# Designing a minibinder against a UspA domain-containing protein

The target was a UspA domain-containing protein from Burkholderiaceae.

Target sequence: MTVVVLAADGSPSSEAAAARLVTRPLFAPPLVVHVVHVSPALGAAGRQVMPGAELALENKASAARAFDGVGAALGPLATEMHRHWVTGDPAHEIMRLAAELDADAIVVGSKRRGALANAILGSVATTILGKSQVPVVVVNRDEATTGT

Starting binder, a 67-residue minibinder: PRRVKVITFPAAAAAAGDDDDDELLAEYVQKIYERALEAAEDSDDVDYVFIFKDKDGSYTVYIYFDQ

The two are predicted to dock like this:
């Protein structure tokens, strides 16, 4: 049994990472996917821009969208998928969950930046790669699928 | 089976353990990722880059190709 933690921030990168696990399997079945969405804490990455109750509703909606997108992308692979919504620093909460679960890997997506740009890692991914004791898999993002 | 290439990188030079070192570490791992993609010559051939940090702080990188 393989246990992975997949970061889901609602971005195309996170959905592409989930889809890649289906289309080009890396992990032997059975695969258990723990999908984690981290809502920012106040003051962690910036300033508060809305009242606390309104922020909680927006964070809930964002988490729901992130989970739905990744769930659709995982499709049949999600025979066992667990959803984790937490508040805090994204990199720390992801690494903490992975350690708690004794996960075999943390899976993150990469970004593409223009035709001349290199693939880049986001700040969450670079922090995880620098500090994690759990192995980290970066999914190299392809062009959008054409349906074939 | 899938083609795999293995590359190792030394530990980051900044091991003082303060917050400024976190930025240097992030920059270093970005370079590690870029070097892994360079090893492919065409990044479209790379499915995954699997990175883990060894006990001595060095990095072992597995590059998984689509064929």
């Amino acid at each position: 049994m393989t246990v992975v933690v997949l970061a889901a921030d609602g971005s195309p990168s996170s959905e592409a990472a989930a889809a890649r696990l289906v289309t080009r399997p890396l992990f032997a079945p059975p695969l258990v996917v723990h999908v984690v969405h981290v809502s920012p804490a106040l003051g962690a990455a910036g300033r508060q821009v809305m009242p606390g109750a309104e922020l909680a509703l927006e964070n809930k909606a964002s988490a729901a969208r992130a989970f739905d997108g990744v769930g659709a992308a995982l499709g049949p692979l999600a025979t066992e998928m667990h959803r984790h919504w937490v508040t805090g620093d994204p990199a720390h909460e992801i690494m903490r969950l992975a350690a708690e679960l004794d996960a075999d890997a943390i899976v993150v997506g990469s970004k593409r930046r223009g035709a001349l740009a290199n693939a880049i890692l986001g700040s969450v991914a670079t922090t995880i790669l620098g500090k994690s004791q759990v192995p980290v898999v970066v999914v190299n993002r392809d062009e959008a699928t054409t349906g074939t | 089976p899938r083609r795999v290439k293995v590359i190792t990188f030394p530990a980051a030079a900044a091991a003082a353990g303060d917050d400024d070192d976190d930025e240097l570490l992030a920059e270093y791992v970005q370079k590690i990722y870029e070097r892994a993609l360079e090893a492919a010559e065409d990044s479209d051939d790379v499915d995954y880059v699997f990175i883990f940090k060894d006990k001595d702080g060095s990095y072992t990188v597995y590059i998984y190709f689509d064929q």

All structures and outcomes here were computed rather than measured, so every statement about binding is a prediction.

## Y48N, F52R and K53L

Think of Y48N, F52R and K53L together as a predicted downgrade from the incumbent, the best design so far and at this point the starting one. All three sat on the binder's second strand. Tyr48 had lain against the target's Arg20, Leu21, Arg24, Leu26, Val137 and Val139, while hydrogen bonding to the backbone of both arginines. Phe52 had rested on target Pro135, and Lys53 had bonded to the Gly130 backbone. The variant could not be docked with confidence, leaving the blame unassigned.

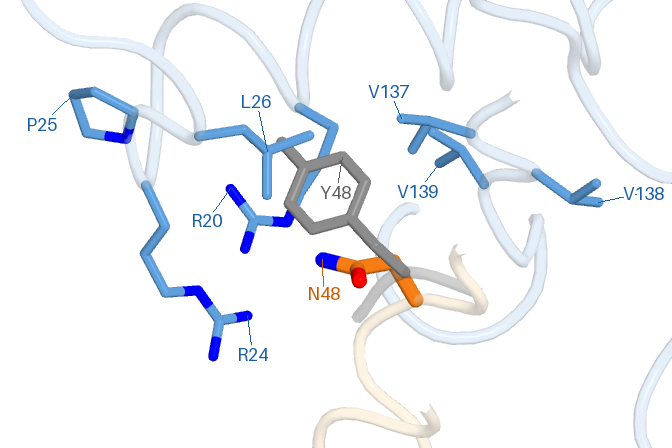
Y48N near target Arg20, Arg24, Leu26 and Val137, with the old side chain gray, the new one orange and target residues blue. Throughout, dashed lines are the polar contacts of just the one model drawn; the discussion ignores those that don't recur across predictions.

## R2H

Taken alone, R2H may well tighten binding, according to the prediction, and this variant became the incumbent. On the binder's first strand, Arg2 had hydrogen bonded to the backbone of target Arg24 and Pro25. Histidine only grazed them, but binder Asp66 now settled against Arg24. Removing a positive charge beside a target arginine may have been worth more than the lost bonds.

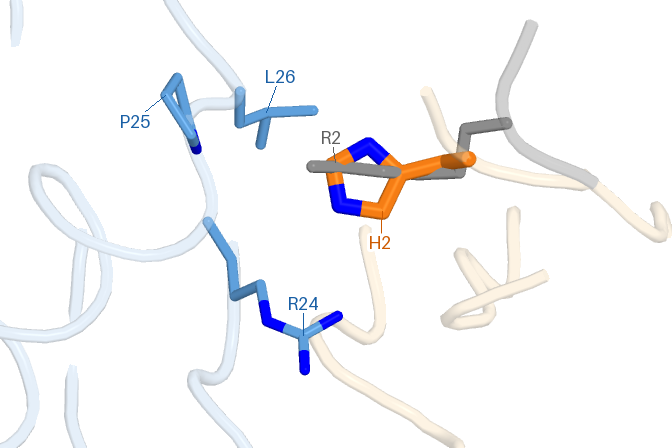
R2H beside target Arg24, Pro25 and Leu26.

## Y33R and D44S

With Y33R and D44S, predicted affinity fell sharply. Tyr33, on the binder's first helix, had nestled among target Ser110, Ala119, Leu121 and Val138, bonding to Ser110 and Asn140. Asp44, in a loop, had paired with target Arg112, though it also lay near the like-charged Asp142. No reliable arrangement emerged for the new complex. A charged arginine probably suited the largely nonpolar site poorly, but the lost salt bridge could also have mattered.

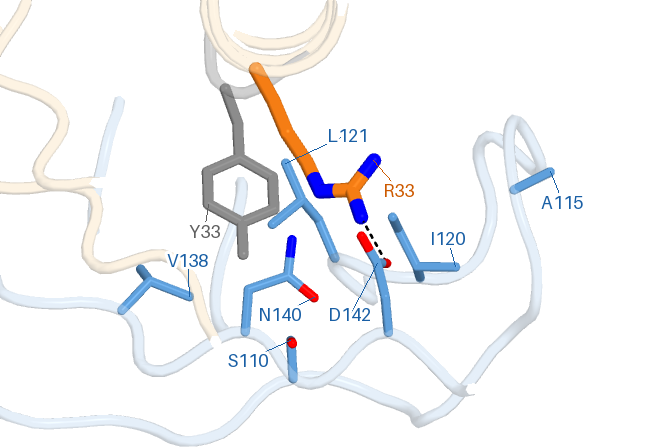
Y33R among target Ser110, Leu121, Val138 and Asn140.

## S43G and F52H

Adding S43G and F52H was expected to make little difference to binding, and the incumbent stayed. The binder's loop lost the backbone hydrogen bond from Ser43 to target Asn140, while His52 lay on target Pro135 just as phenylalanine had. That proline apparently accepted a smaller, more polar ring.

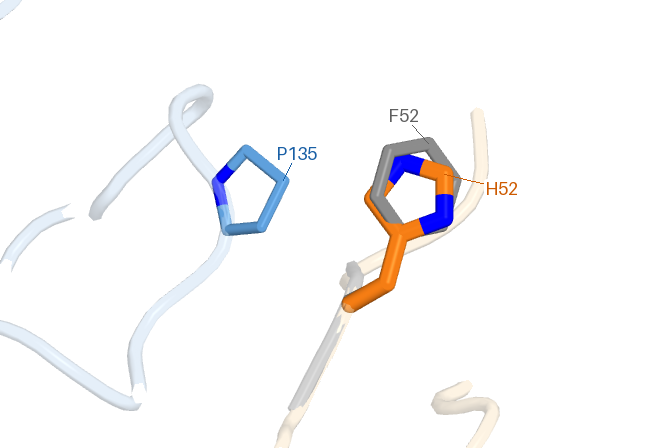
F52H beside target Pro135.

## L25Y, S43H and Y48F

For L25Y, S43H and Y48F, the predicted direction of binding was steeply downward. Tyr25, on the binder's first helix, still touched target Gly130, but His43 gave up the bond to Asn140. Phe48 preserved the packing of tyrosine while lacking the hydroxyl that had reached the backbone of target Arg20 and Arg24. Losing that anchor was one plausible cause, and the extra bulk at position 25 was another.

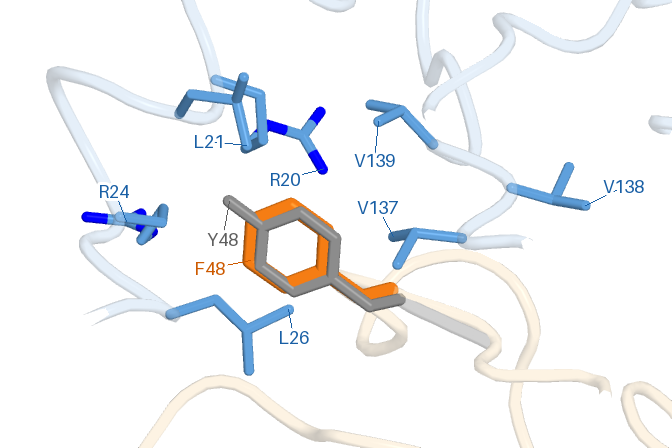
Y48F among target Arg20, Leu21, Arg24, Leu26, Val137 and Val139.

## L25Y, E34M and Y48W

The affinity of the L25Y, E34M and Y48W variant was estimated to be far below the incumbent's. Tyr25 again met target Gly130, and Met34, like the glutamate before it, hardly reached the target. Trp48 lost the tyrosine's hydrogen bonds and its contacts with target Leu21 and Val139, while binder Ser43 and Asp47 each lost a backbone bond. The larger ring may have fitted badly, although L25Y was common to this variant and the last and remained a suspect.

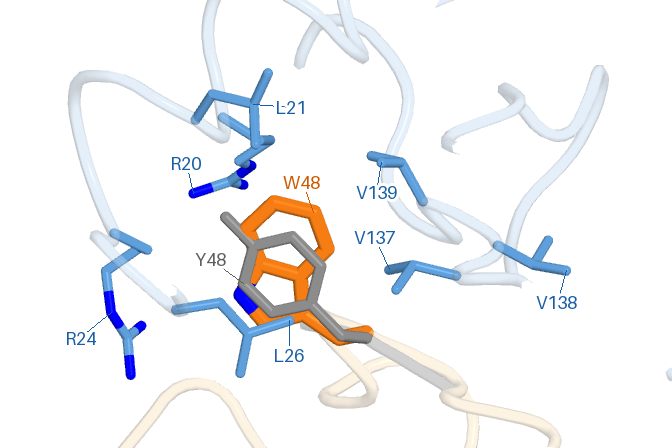
Y48W among target Arg20, Arg24, Leu26 and Val137.

## D18G and I51F

Think of D18G with I51F as a predicted upgrade, and both were carried forward. Binder loop position 18 had no lasting contact before or after. On the second strand, Phe51 kept the isoleucine's backbone pairing with target Val136 and its contact with Leu129, and also reached Val138. Nearby, binder Tyr59 gained a bond to the Leu129 backbone. Fuller coverage of this hydrophobic patch seemed the likelier explanation, though an effect of glycine on the loop could not be excluded.

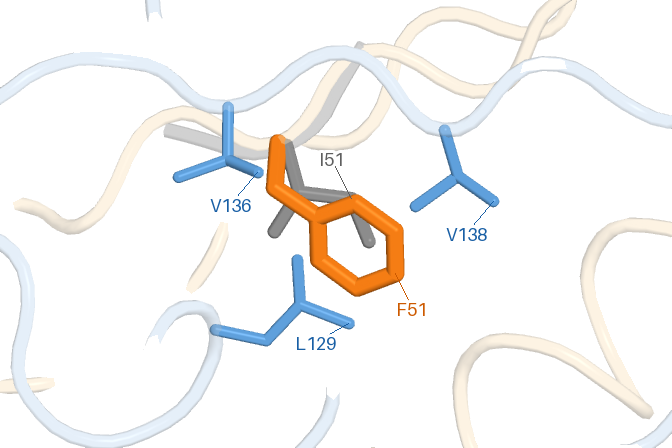
I51F against target Leu129, Val136 and Val138.

## Y48A

Taken alone, Y48A may well loosen binding in the prediction, so it was dropped. Alanine merely skimmed the target surface that tyrosine had filled, and the hydrogen bonds to the Arg20 and Arg24 backbone disappeared. As a single replacement, it showed that the Tyr48 side chain mattered, without separating the value of the ring from that of the hydroxyl.

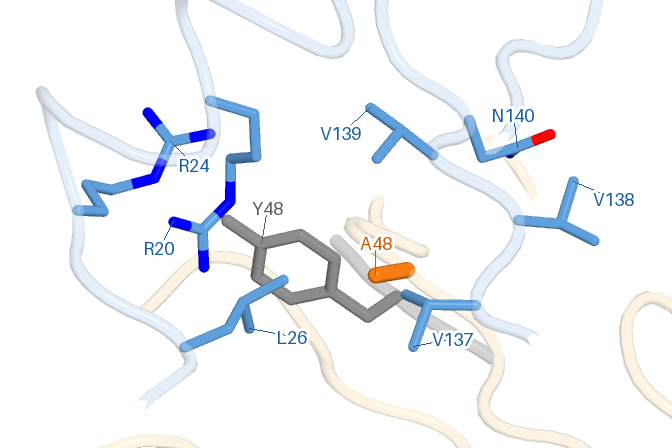
Y48A near target Arg20, Arg24, Leu26, Val137 and Val139.

## Y48A, F50M and K53R

When Y48A came with F50M and K53R, predicted affinity decreased. Ala48 again left its site largely empty. Binder Met50 touched target Phe27 and Val137 in place of the phenylalanine's broader footprint, and Arg53 extended its backbone bonding from target Gly130 to Lys131 and Ser132. Those additions apparently could not make up for the missing tyrosine.

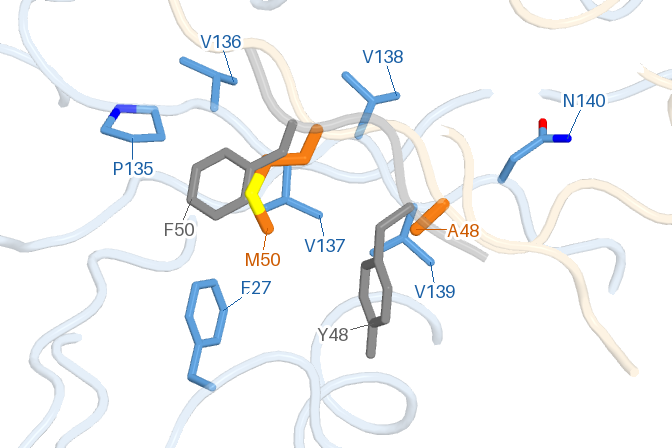
Y48A and F50M near target Phe27 and the stretch from Pro135 to Asn140.

## Q30L, F51V and Y59A

Adding Q30L, F51V and Y59A was predicted to make binding much weaker. On the binder's first helix, Leu30 touched target Leu121 and Thr126 but could not reproduce the glutamine's bonds to the Ala119 and Leu121 backbone. Val51 fell short of target Val138, and Ala59, on the third strand, lost the tyrosine's bonds to the Leu129 and Gly130 backbone. The variant thus thinned both packing and polar anchoring, and any of the three could have contributed.

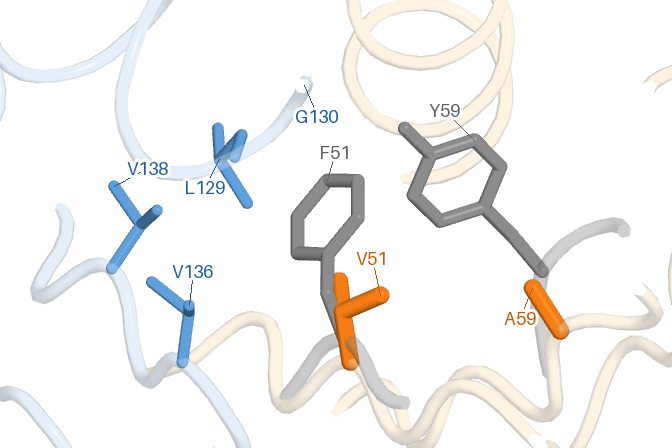
F51V and Y59A near target Leu129, Gly130, Val136 and Val138.

## F50L

For F50L, predicted binding moved in neither direction, and the incumbent was retained. Binder Leu50 kept target Pro135 and Val137 but let go of Leu26, Ala105 and Val136. The outer contacts of the aromatic ring therefore seemed dispensable, with a medium-sized hydrophobic side chain covering what was needed.

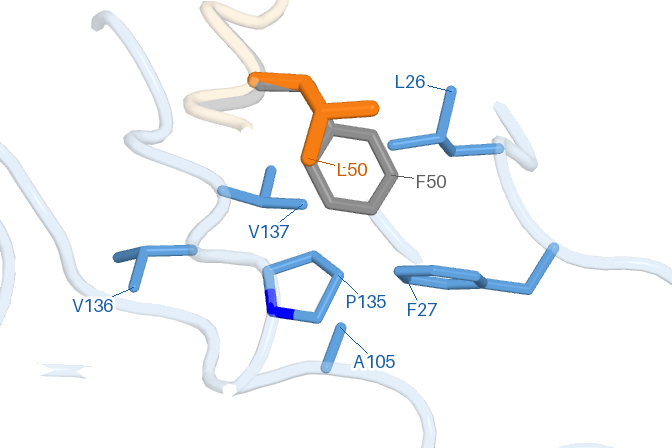
F50L near target Leu26, Ala105, Pro135 and Val137.

## Y33F

The Y33F variant's affinity was estimated to be close to the incumbent's, and it was not adopted. Binder Phe33 stayed against target Ser110, Ala119, Leu121 and Val138, losing the hydrogen bonds to Ser110 and Asn140. Here the ring appeared to do the useful work, perhaps because the hydroxyl's bonds only repaid the cost of leaving water.

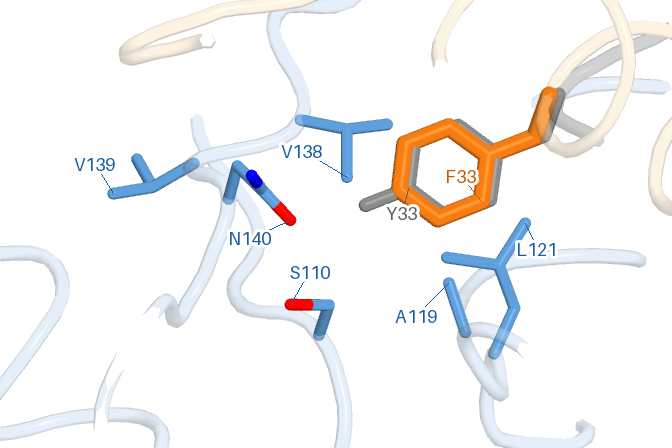
Y33F among target Ser110, Ala119, Leu121, Val138 and Asn140.

## D22Y, Q30L and D47S

Think of D22Y, Q30L and D47S as a predicted step down in binding. Tyr22 gave up the salt bridge from the binder's first helix to target Lys131, and Leu30 again traded hydrogen bonds for nonpolar contact. On the second strand, Ser47 retained backbone pairing with target Asn140 but lost the aspartate's salt bridges to Arg20 and Arg141. Taking acids away from these basic residues was a reasonable, though not isolated, explanation.

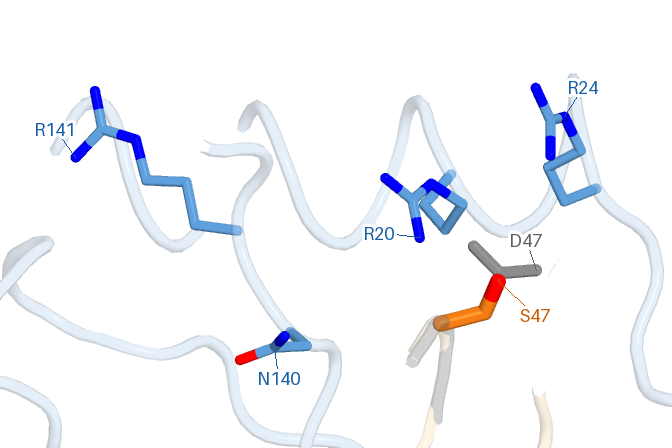
D47S near target Arg20, Arg24, Asn140 and Arg141.

## V46S

On its own, V46S may well bind less tightly than the incumbent, by the model's estimate. In the loop before the binder's second strand, serine kept the backbone bond to target Asn140 and added a side-chain bond. However, the valine's packing on Asn140 was lost, as was the bond from binder Ser43. The branched side chain may have helped to hold this loop in shape.

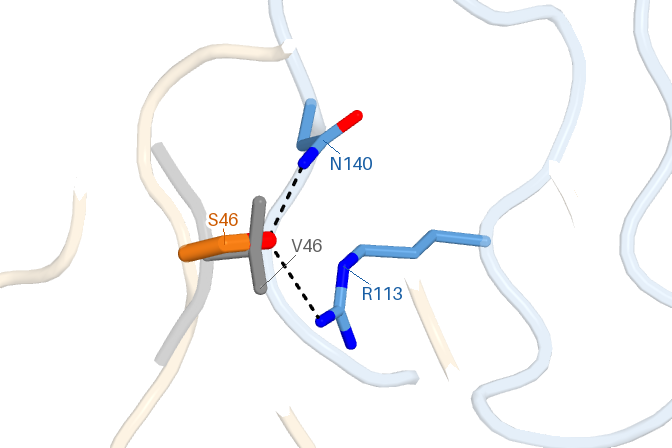
V46S near target Arg113 and Asn140.

## F50M, F65I and D66S

With F50M, F65I and D66S, predicted affinity increased, making this the new incumbent. Met50 covered target Pro135 and Val137, much as leucine had. On the binder's third strand, position 65 stayed clear of the target, while Ser66 replaced a salt bridge to Arg24 with a hydrogen bond. Binder Asp47 now paired with Arg24 instead of Arg141, but that swap had also occurred in neutral and weaker variants. The contacts offered no clear cause for the gain.

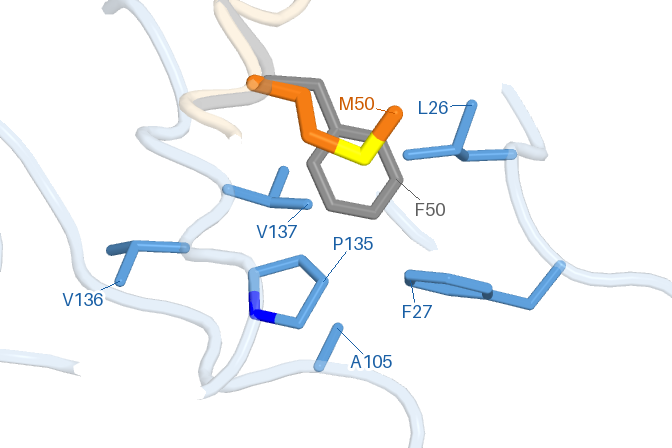
F50M near target Leu26, Phe27, Pro135 and Val137.

## L25E, A39E and Y48A

Adding L25E, A39E and Y48A was expected to weaken binding. On the binder's first helix, Glu25 still lay on target Gly130, and position 39 remained out of contact. Ala48 kept only target Leu26 from the tyrosine's many partners, and binder Tyr59 lost its bonds to the target backbone. The result agreed with the earlier cost of truncating Tyr48, leaving the effect of the glutamates unclear.

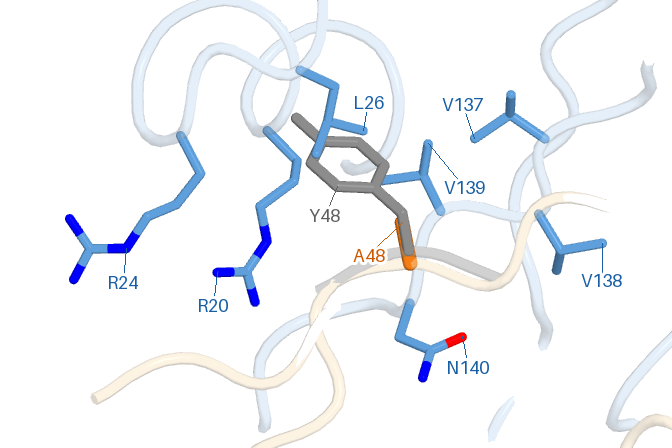
Y48A near target Arg20, Arg24, Leu26 and Val137.

## V29L, E34D and F52L

For V29L, E34D and F52L, the binding prediction was essentially flat, so none was kept. Binder Leu29 took over the valine's contacts with target Thr126 and Leu129, Asp34 stayed at the fringe, and Leu52 sat on Pro135. These conservative exchanges seemed tolerated, even though the salt bridge from binder Asp22 to target Lys131 lapsed.

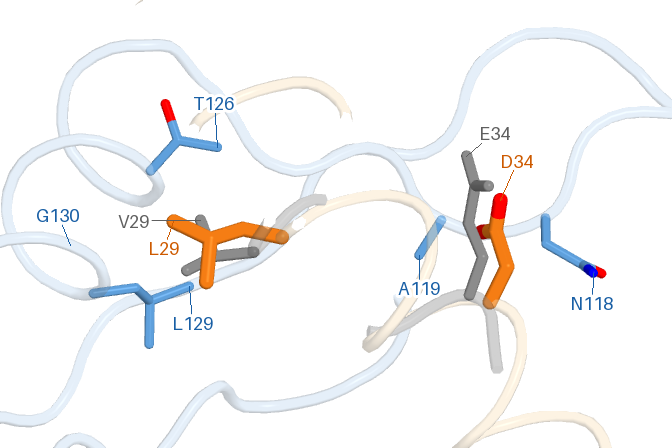
V29L and E34D near target Asn118, Ala119, Thr126 and Leu129.

## F52V, K53R and D56K

The F52V, K53R and D56K variant's affinity was estimated to be higher than the incumbent's, and it took over. Binder Val52 still rested on target Pro135, Arg53 bonded to the Gly130 backbone as lysine had, and loop position 56 remained away from the target. Binder Tyr59 actually lost its bond to Gly130. The contacts did not account for the improvement.

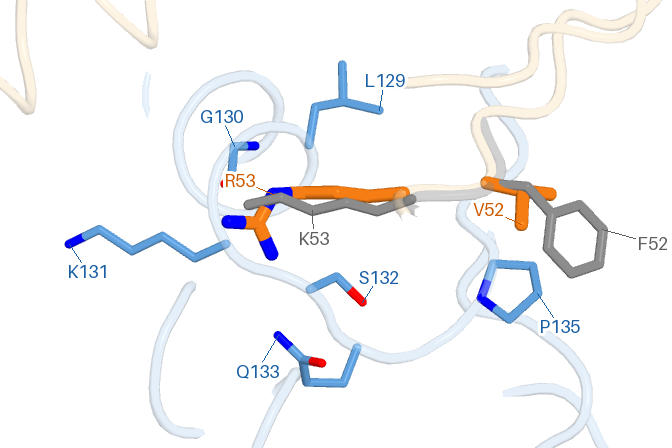
K53R and F52V near target Gly130, Lys131, Ser132 and Pro135.

## V46H, D47Q and M50S

Think of V46H, D47Q and M50S as a large predicted downgrade. Binder His46 added contacts with target Asn140, but the neighboring Ser43 and Leu37 lost theirs. Gln47 still lay against target Arg20 and Arg24 and hydrogen bonded to Arg20, yet could form no salt bridges. Ser50 was too small to cover Pro135 and Val137. Losing both charge pairing and hydrophobic cover probably outweighed the new polar bonds.

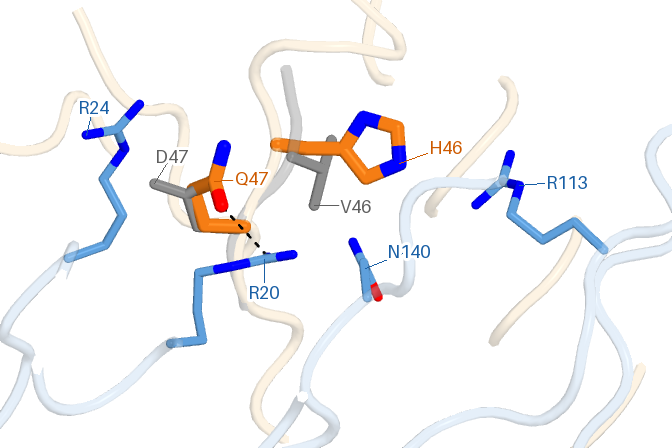
D47Q and V46H near target Arg20, Arg24, Arg113 and Asn140.

## The final design

The best design overall was the variant that introduced F52V, K53R and D56K, also carrying R2H, D18G, I51F, F50M, F65I and D66S. It was predicted to bind far better than the start, with a confidently modelled interface.

Final sequence: PHRVKVITFPAAAAAAGGDDDDELLAEYVQKIYERALEAAEDSDDVDYVMFVRDKKGSYTVYIYISQ

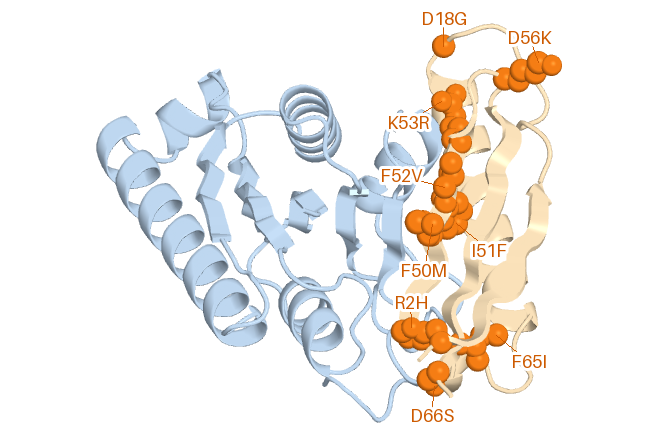
The final complex, with the target pale blue, the binder pale orange and side chains that differ from the start shown as orange spheres.

## What this target wants

The predictions favored a binder strand paired with the target backbone at Val136, Val138 and Asn140, through binder positions 51, 49 and 47. Along it, they favored tyrosine at 48, whose ring and hydroxyl engaged the site between target Arg20, Arg24, Leu26 and Val137. Designs did best with aspartate at 47, facing the arginines, and phenylalanine at 51, over Leu129 and Val138. Position 50 accepted phenylalanine, leucine or methionine, and 52 was more permissive still.

On the binder's helix, the predictions favored an aromatic ring at 33, with or without a hydroxyl, and valine or leucine at 29. Elsewhere they preferred valine to serine at 46 and histidine to arginine at 2. Arg53 and Tyr59 supplied hydrogen bonds to the target backbone around Leu129 and Gly130.

The clearest changes to avoid were Y48A and V46S, each predicted to weaken binding by itself. Other replacements of Tyr48, a neutral residue at 47, arginine at 33, serine at 50, tyrosine at 25, leucine at 30 and shrinking 51 and 59 also accompanied predicted losses, though only in combinations.